User: A lysine on a loop of the target, a Peptidase A2 domain-containing protein, lies against both an aromatic ring and an acidic side chain of this antibody Fv.

Target: MPSVTINSSDLEKEGPILEVQFLISSDLEKKYIEEKKAIPEPITVKSLIDTGASACVIKKEIPEALGLKPTGVTKINTPSSKDHECYHYFMRMLIPSHGLIYEGPFISAPLEGQEISSLIGRDVLKNGILIYIGYMNQFTFSLF

Starting design: VH: QITLKESGPTLVKPTQTLTLTCTFSGFDDDFGLIIVSWIRQPPGKALEWLASILGKTQKTYNPSLKSRLTVTKDTSKNQVVLTMTNMDPVDTATYYCARVLYEEFQYWGQGTLVTVSS VL: DIQMTQSPSSLSTSVGDRVTITCRASQDISEDLAWYQQKPGKAPKLLIYDADILESGVASRFSGSGSGTDFTFTISSLQPEDVATYFCQQDFGQYWTFGQGTKLEIK

In silico complex, binder last:
Amino acid sequence: MPSVTINSSDLEKEGPILEVQFLISSDLEKKYIEEKKAIPEPITVKSLIDTGASACVIKKEIPEALGLKPTGVTKINTPSSKDHECYHYFMRMLIPSHGLIYEGPFISAPLEGQEISSLIGRDVLKNGILIYIGYMNQFTFSLF
Amino acid sequence: QITLKESGPTLVKPTQTLTLTCTFSGFDDDFGLIIVSWIRQPPGKALEWLASILGKTQKTYNPSLKSRLTVTKDTSKNQVVLTMTNMDPVDTATYYCARVLYEEFQYWGQGTLVTVSS
Amino acid sequence: DIQMTQSPSSLSTSVGDRVTITCRASQDISEDLAWYQQKPGKAPKLLIYDADILESGVASRFSGSGSGTDFTFTISSLQPEDVATYFCQQDFGQYWTFGQGTKLEIK
């Protein structure tokens, strides 16, 4: 079971932030390989693990840069919006240093502050372990 | 209204290095997450893609020109900079910057003509 | 490297005429082809993407078709403001390439 442990300079202020890569879905990648089509490069961003978020969120620019079209529309509540219609995308998320891979839906929505580009929500966390050690400025994240 | 503007010299001597800047304004997207490309067009000829950049480190270059090209991005200034070394008269062209969306060049600057001559 | 070849290189017709321009790819590029319009002294403008999908705000007289290696761009009824050079572009490969262009004029 892969896990990652991060030492933060200020965990209280920044929250549990980790570097992730976003990729096109495995099915789409297989299709592109069969067609001999170029595969988009992974996009590296900072993601916040957010137990207050019901779903994973990304900035729309991420799937746009991967050339992805929406797979549907959903309504979410964010800190800045209520019942907002958001497009969602099916894609892969990878933590390069530890080989953690998640594949599933991600909701595009605006994200403000702290230079984060995605949120890892409870729809992902339900399959994992988060250990938050605040007084050591440390957290551990594992995903099954 | 998204606006892209190329700036830099209009006349360059052979062997010199060309530096062009593309400045973005009138948009609210995260500049660090958009793909910006440089494309050139010699007078009366086809467009030629030169380079693309996403973020600070994700860069792609036209392989026939890769040894001469460098592209960088400054997110604090909403600028992308192209550097092309060892300029030659055959490099005389209009140089455009463009924003890539869904793998197409959706928004273009007005272009800047760069003449390479003695 | 994927080469794009356009035909014809230039075309002169009358207002109201149907215009057809073709683009051939050196390999199968699926539907990964775009069409651009470039008016004199101006930057290109995207008209059609994915071979046959009209960009938002583009007049319905413009259309595209094809897949694989052979693609067609059509103006159903030529208007005076359509005087321009038209380019195809493939986005299938690792490196993007353009056709050489078709210059369209009115008699």

What surrounds it?

Model: With each chain numbered sequentially, that is target Lys37, in a site rich in lysines and glutamates. Every structure and binding outcome here is computed from a model, not measured.

User: The first step combines VH p.Asp30Lys, VH p.Gln58Leu and VL p.Asp32Trp. The aspartates form salt bridges with target Lys59 and Lys37 respectively, and the glutamine hydrogen-bonds to the target's Pro42 backbone. Gain or loss?

Model: Seemingly a large loss against the start, with no reliable pose predicted. Facing lysine with lysine could hurt, but the replacements cannot be judged separately.

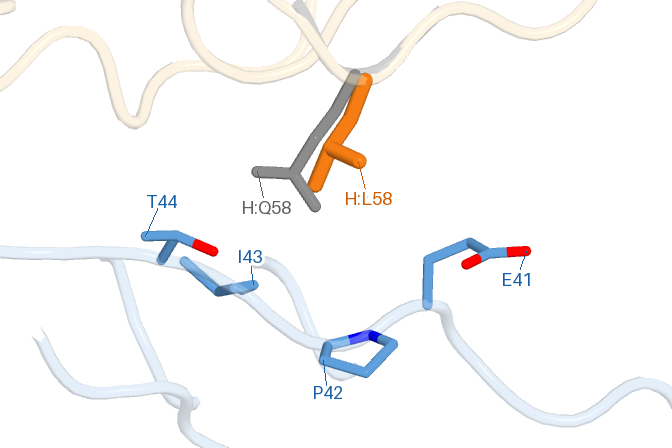
VH p.Gln58Leu overlaid on the earlier pose near target Pro42 and Ile43, with the old side chain gray, the new orange and target residues blue. Each close-up shows one of several predicted models, with close polar atoms joined by dashes; the text counts only contacts that most of the models share.

User: VL Phe92 rests against target Glu35, Lys36 and Lys37, with a backbone hydrogen bond to Ala38. Would VL p.Phe92Trp bind less well than the start?

Model: Yes, far less well in the prediction. Its placement is uncertain; perhaps the larger ring does not fit this loop.

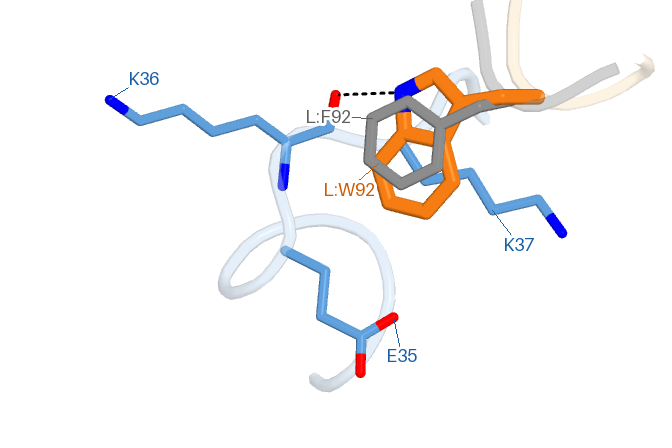
VL p.Phe92Trp beside target Glu35, Lys36 and Lys37.

User: Classify VH p.Leu54Val, VH p.Tyr102His and VL p.Phe92Arg together. Besides that phenylalanine, they replace a leucine touching target Ile43 and Ala65 and a tyrosine touching target Glu64.

Model: Strongly detrimental to predicted affinity. No dependable pose emerges, so lost nonpolar packing is only a plausible cause.

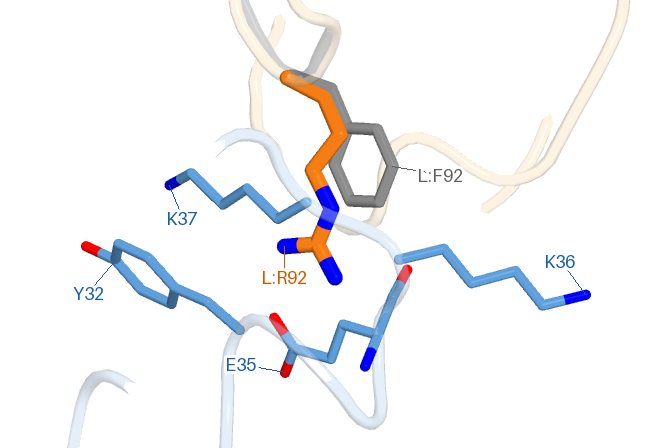
VL p.Phe92Arg overlaid on the earlier pose near target Glu35, Lys36 and Lys37.

User: Do VH p.Gln58Ile, VH p.Arg99Asn and VL p.Asp32Gln make a stronger binder? The original residues respectively bond to target Pro42, graze Glu64 and pair with Lys37.

Model: No, a much weaker one is predicted, with no settled position. Isoleucine lacks glutamine's hydrogen-bonding amide, though either lost charge might also matter.

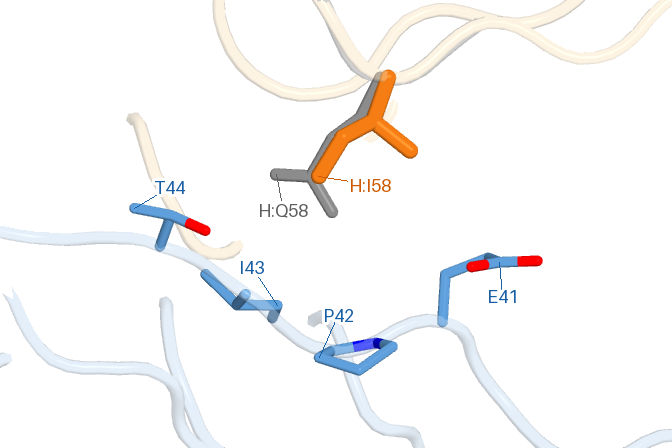
VH p.Gln58Ile overlaid on the earlier pose near target Pro42 and Ile43.

User: Next come VH p.Asp29Val, VH p.Gln58Asn and VL p.Trp96Tyr. The aspartate pairs with target Lys60 near Glu61 and Glu64, the glutamine bonds to target Pro42, and the tryptophan has no steady contact. Is binding compromised?

Model: Yes, severely, according to the model, which cannot place the variant reliably. Losing the salt bridge or shortening the amide's reach may contribute.

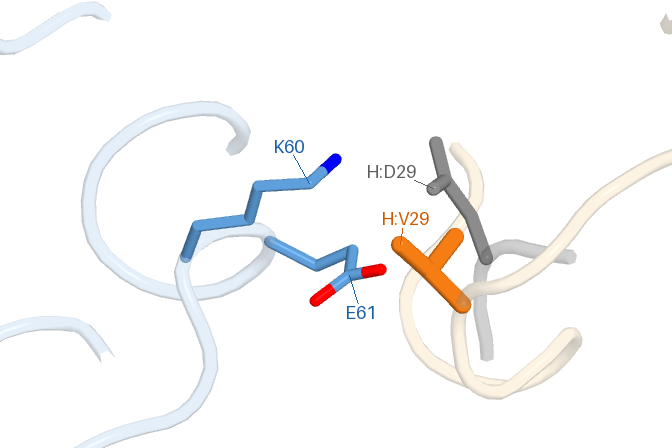
VH p.Asp29Val overlaid on the earlier pose near target Lys60 and Glu61.

User: VL Gly93 only brushes target Ala38. Is VL p.Gly93Leu a gain or a loss?

Model: A large predicted loss, without a trustworthy pose. So faint a contact does not explain it; the antibody loop may lack room for leucine.

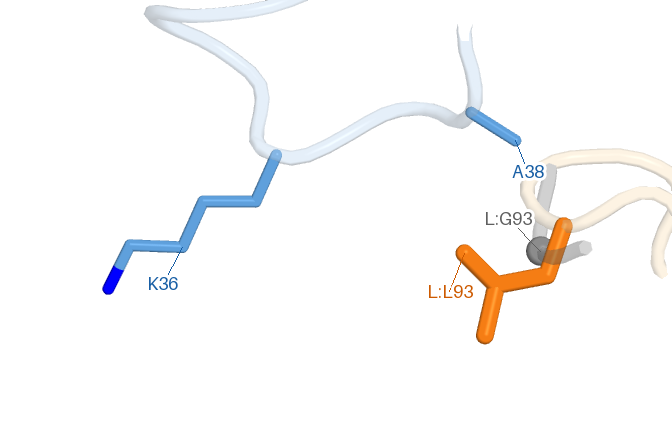
VL p.Gly93Leu beside target Lys36 and Ala38.

User: Would VH p.Asp29Thr, VH p.Leu101Trp and VL p.Asp50Arg together bind less well? The aspartates pair with target Lys60 and Lys69 respectively, and the leucine lies against target Glu64.

Model: Yes, much weaker binding is expected. The new contacts are unresolved, but removing acids opposite lysines and adding bulk could both be costly.

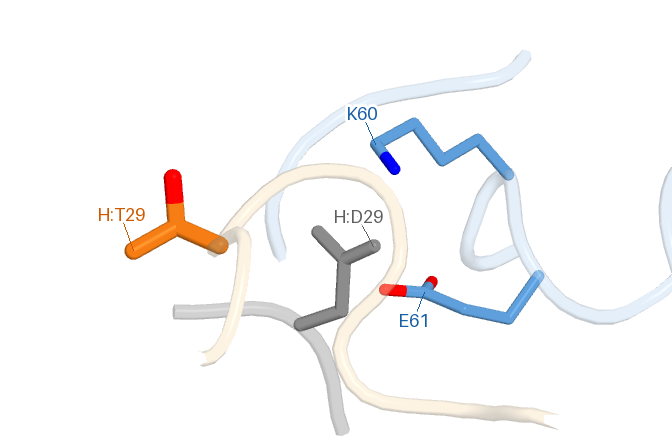
VH p.Asp29Thr overlaid on the earlier pose near target Lys60 and Glu61.

User: VH Arg99 just reaches target Glu64. Is VH p.Arg99Ala enhancing, neutral or detrimental?

Model: Strongly detrimental in the model, leaving the pose uncertain. That marginal contact hardly accounts for it. Arginine may support its own loop or offset nearby negative charge.

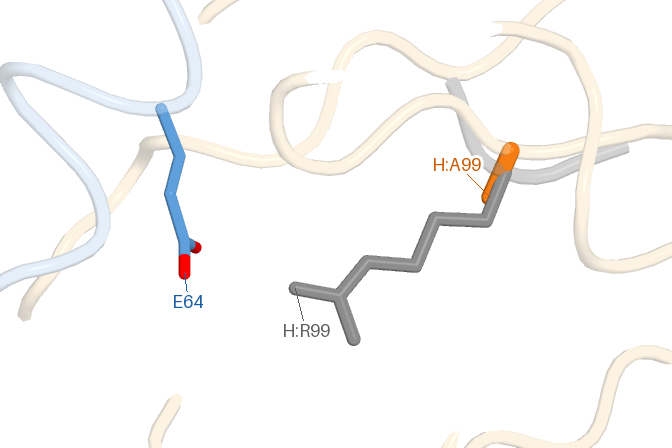
VH p.Arg99Ala overlaid on the earlier pose near target Glu64.

User: Take VH p.Gln58Ser, VL p.Gly93Leu and VL p.Gln94Lys. The VH glutamine bonds to target Pro42, and both VL residues skim target Ala38. Is this a stronger binder?

Model: No, it is predicted to be far weaker, with no clear placement, so the start remains the best design so far. VL p.Gly93Leu is damaging alone and could suffice here.

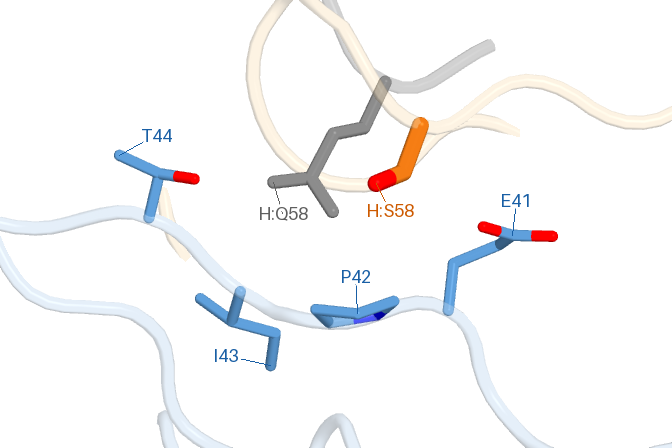
VH p.Gln58Ser beside target Pro42 and Ile43.

User: VL Asp32 lies against target Lys37 and forms a salt bridge with it. Does VL p.Asp32Tyr compromise binding?

Model: No, predicted binding improves, and the replacement is carried forward. The ring contacts the target's Tyr32, Glu35 and Lys37, and the residue hydrogen-bonds to that glutamate. Elsewhere, VH Glu103 pairs with target Lys37 and VH Tyr102 meets target Leu68, although VL Glu31 nears the like-charged target Glu35. Broader packing probably pays off while the lysine finds another partner.

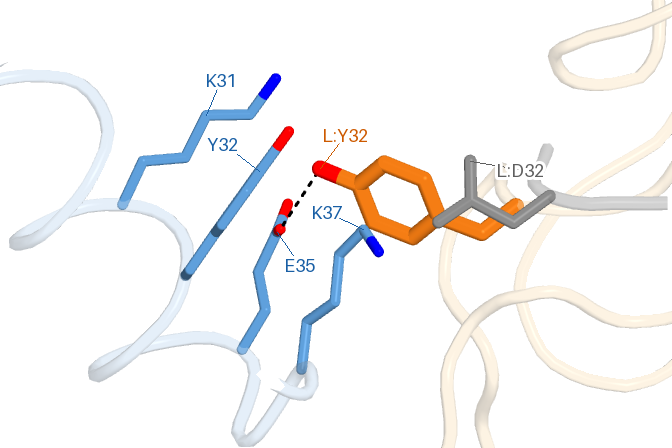
VL p.Asp32Tyr among target Lys31, Tyr32, Glu35 and Lys37.

User: VH Leu33 nestles against target Lys59 and Glu61. Is VH p.Leu33Arg a gain or a loss?

Model: A large computed loss against the best design so far. No convincing pose results; a long, positive side chain may fit poorly beside that lysine.

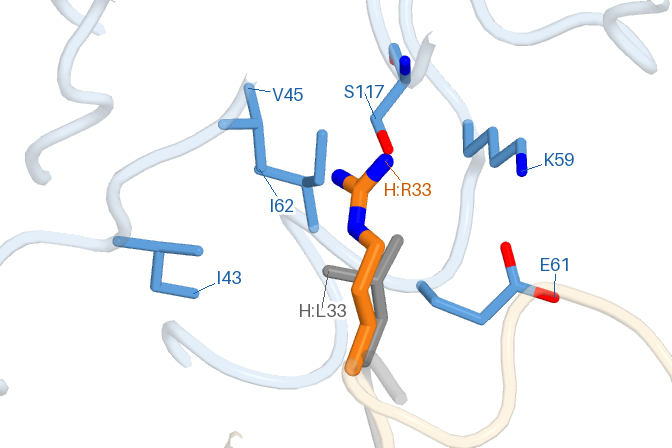
VH p.Leu33Arg overlaid on the earlier pose near target Lys59, Glu61 and Ile62.

User: VH Leu101 sits against target Glu64. Would VH p.Leu101Ile bind less well?

Model: No, it is predicted to bind far better and becomes the best design so far. Isoleucine touches the same glutamate, while VH Ile34 gains contact with target Glu61. These contacts scarcely explain so large a change; branching nearer the backbone may steady the loop.

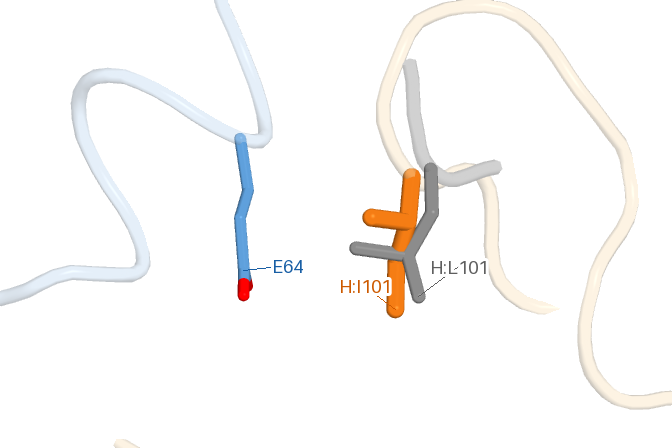
VH p.Leu101Ile beside target Glu64.

User: Classify VH p.Glu103Asn with VL p.Gly93Ser and VL p.Gln94Lys. The glutamate pairs with target Lys37, and the others graze target Ala38.

Model: Enhancing for predicted affinity, so all three are kept. VH Asn103 only brushes target Lys37 and Gly67, and both VL residues still graze target Ala38. The salt bridge disappears, as do VH Tyr102's contact with target Gly67 and VL Ser30's hydrogen bond to target Glu35. The contacts do not explain the gain, and no single replacement can be credited.

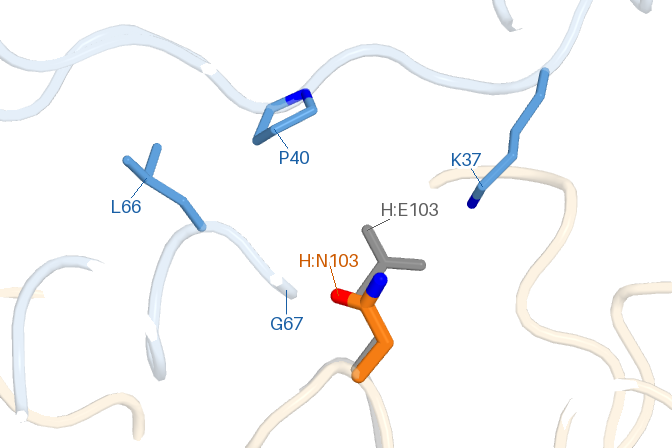
VH p.Glu103Asn near target Lys37 and Gly67.

User: Do VH p.Leu54Trp, VL p.Glu31Trp and VL p.Tyr49Trp give a stronger binder? The leucine touches target Ile43 and Ala65, the glutamate pairs with target Lys31 near Glu35, and the framework tyrosine touches target Lys69.

Model: No, the prediction is far weaker, and the pose is doubtful. The bulky rings may crowd the interface, and tryptophan cannot keep the salt bridge.

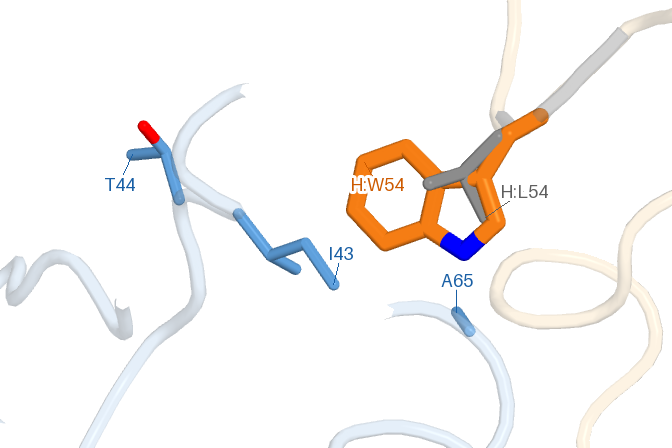
VH p.Leu54Trp beside target Ile43, Thr44 and Ala65.

User: Consider VH p.Ile101Asp, VL p.Tyr32Asp and VL p.Tyr49Val. The isoleucine touches target Glu64, VL Tyr32 meets target Tyr32, Glu35 and Lys37, and VL Tyr49 touches target Lys69. Is binding compromised?

Model: Yes, modelled binding falls sharply. VH Asp101 puts negative charge beside target Glu64, VL Asp32 trades the ring's contacts for a salt bridge to target Lys37, and VL Val49 makes no steady contact. VL Asp50 pairs with target Lys69, but VH Tyr102 loses that lysine and VL Glu31 loses target Lys31. Repulsion and reduced packing probably combine, even though VH Asp29 no longer sits close to target Glu64.

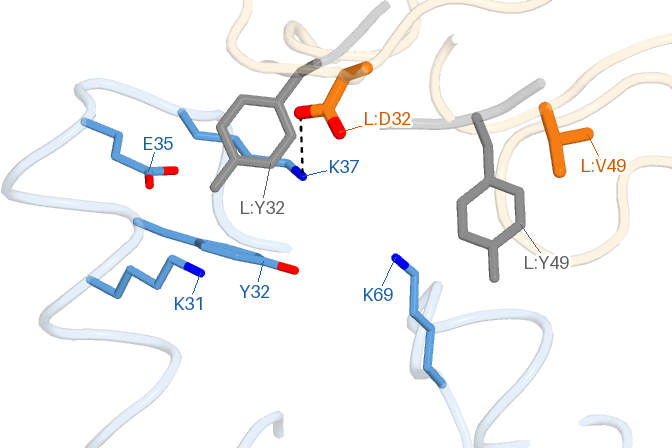
VL p.Tyr32Asp and VL p.Tyr49Val near target Tyr32, Glu35, Lys37 and Lys69.

User: Which design is best overall?

Model: The one carrying VH p.Leu101Ile and p.Glu103Asn with VL p.Asp32Tyr, p.Gly93Ser and p.Gln94Lys. It is predicted to bind far better than the start, with a confidently modelled interface.

Final design: VH: QITLKESGPTLVKPTQTLTLTCTFSGFDDDFGLIIVSWIRQPPGKALEWLASILGKTQKTYNPSLKSRLTVTKDTSKNQVVLTMTNMDPVDTATYYCARVIYNEFQYWGQGTLVTVSS VL: DIQMTQSPSSLSTSVGDRVTITCRASQDISEYLAWYQQKPGKAPKLLIYDADILESGVASRFSGSGSGTDFTFTISSLQPEDVATYFCQQDFSKYWTFGQGTKLEIK

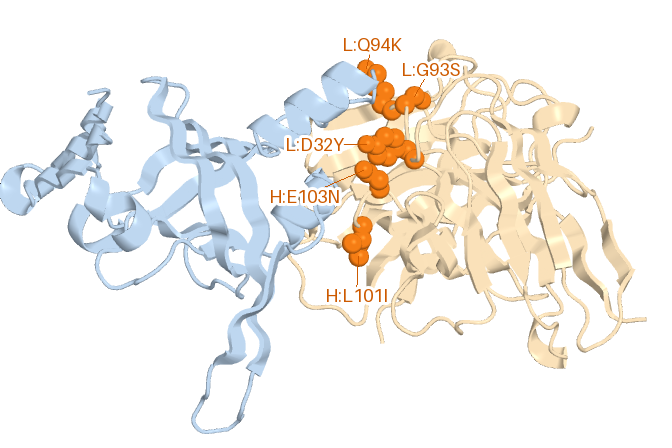
The whole final complex, target pale blue and binder pale orange, with side chains that differ from the start as orange spheres.

User: What does this target want from a binder?

Model: The predictions favor closely fitted packing along a charged surface. The clearest preferences are tyrosine at VL 32 and phenylalanine at VL 92, around target Glu35 and Lys37; isoleucine at VH 101 and arginine at VH 99, which in the final design respectively touch and pair with target Glu64; and leucine at VH 33, against target Lys59, Glu61 and Ile62.

Other contacts are not tested singly. Acids at VH 29, VH 30 and VL 31 pair with target Lys60, Lys59 and Lys31. VH Leu54 covers target Ile43 and Ala65, VH Gln58 bonds to target Pro42, and VH Tyr102 bonds to target Glu64 and Tyr89 while joining VL Tyr49 against target Lys69.

The predictions argue against tryptophan at VL 92, leucine at VL 93, arginine at VH 33 and alanine at VH 99, and less directly against adding like charges opposite the target's. They do not require every salt bridge: the best design holds target Lys37 with aromatic packing and a backbone hydrogen bond involving VL Asp91.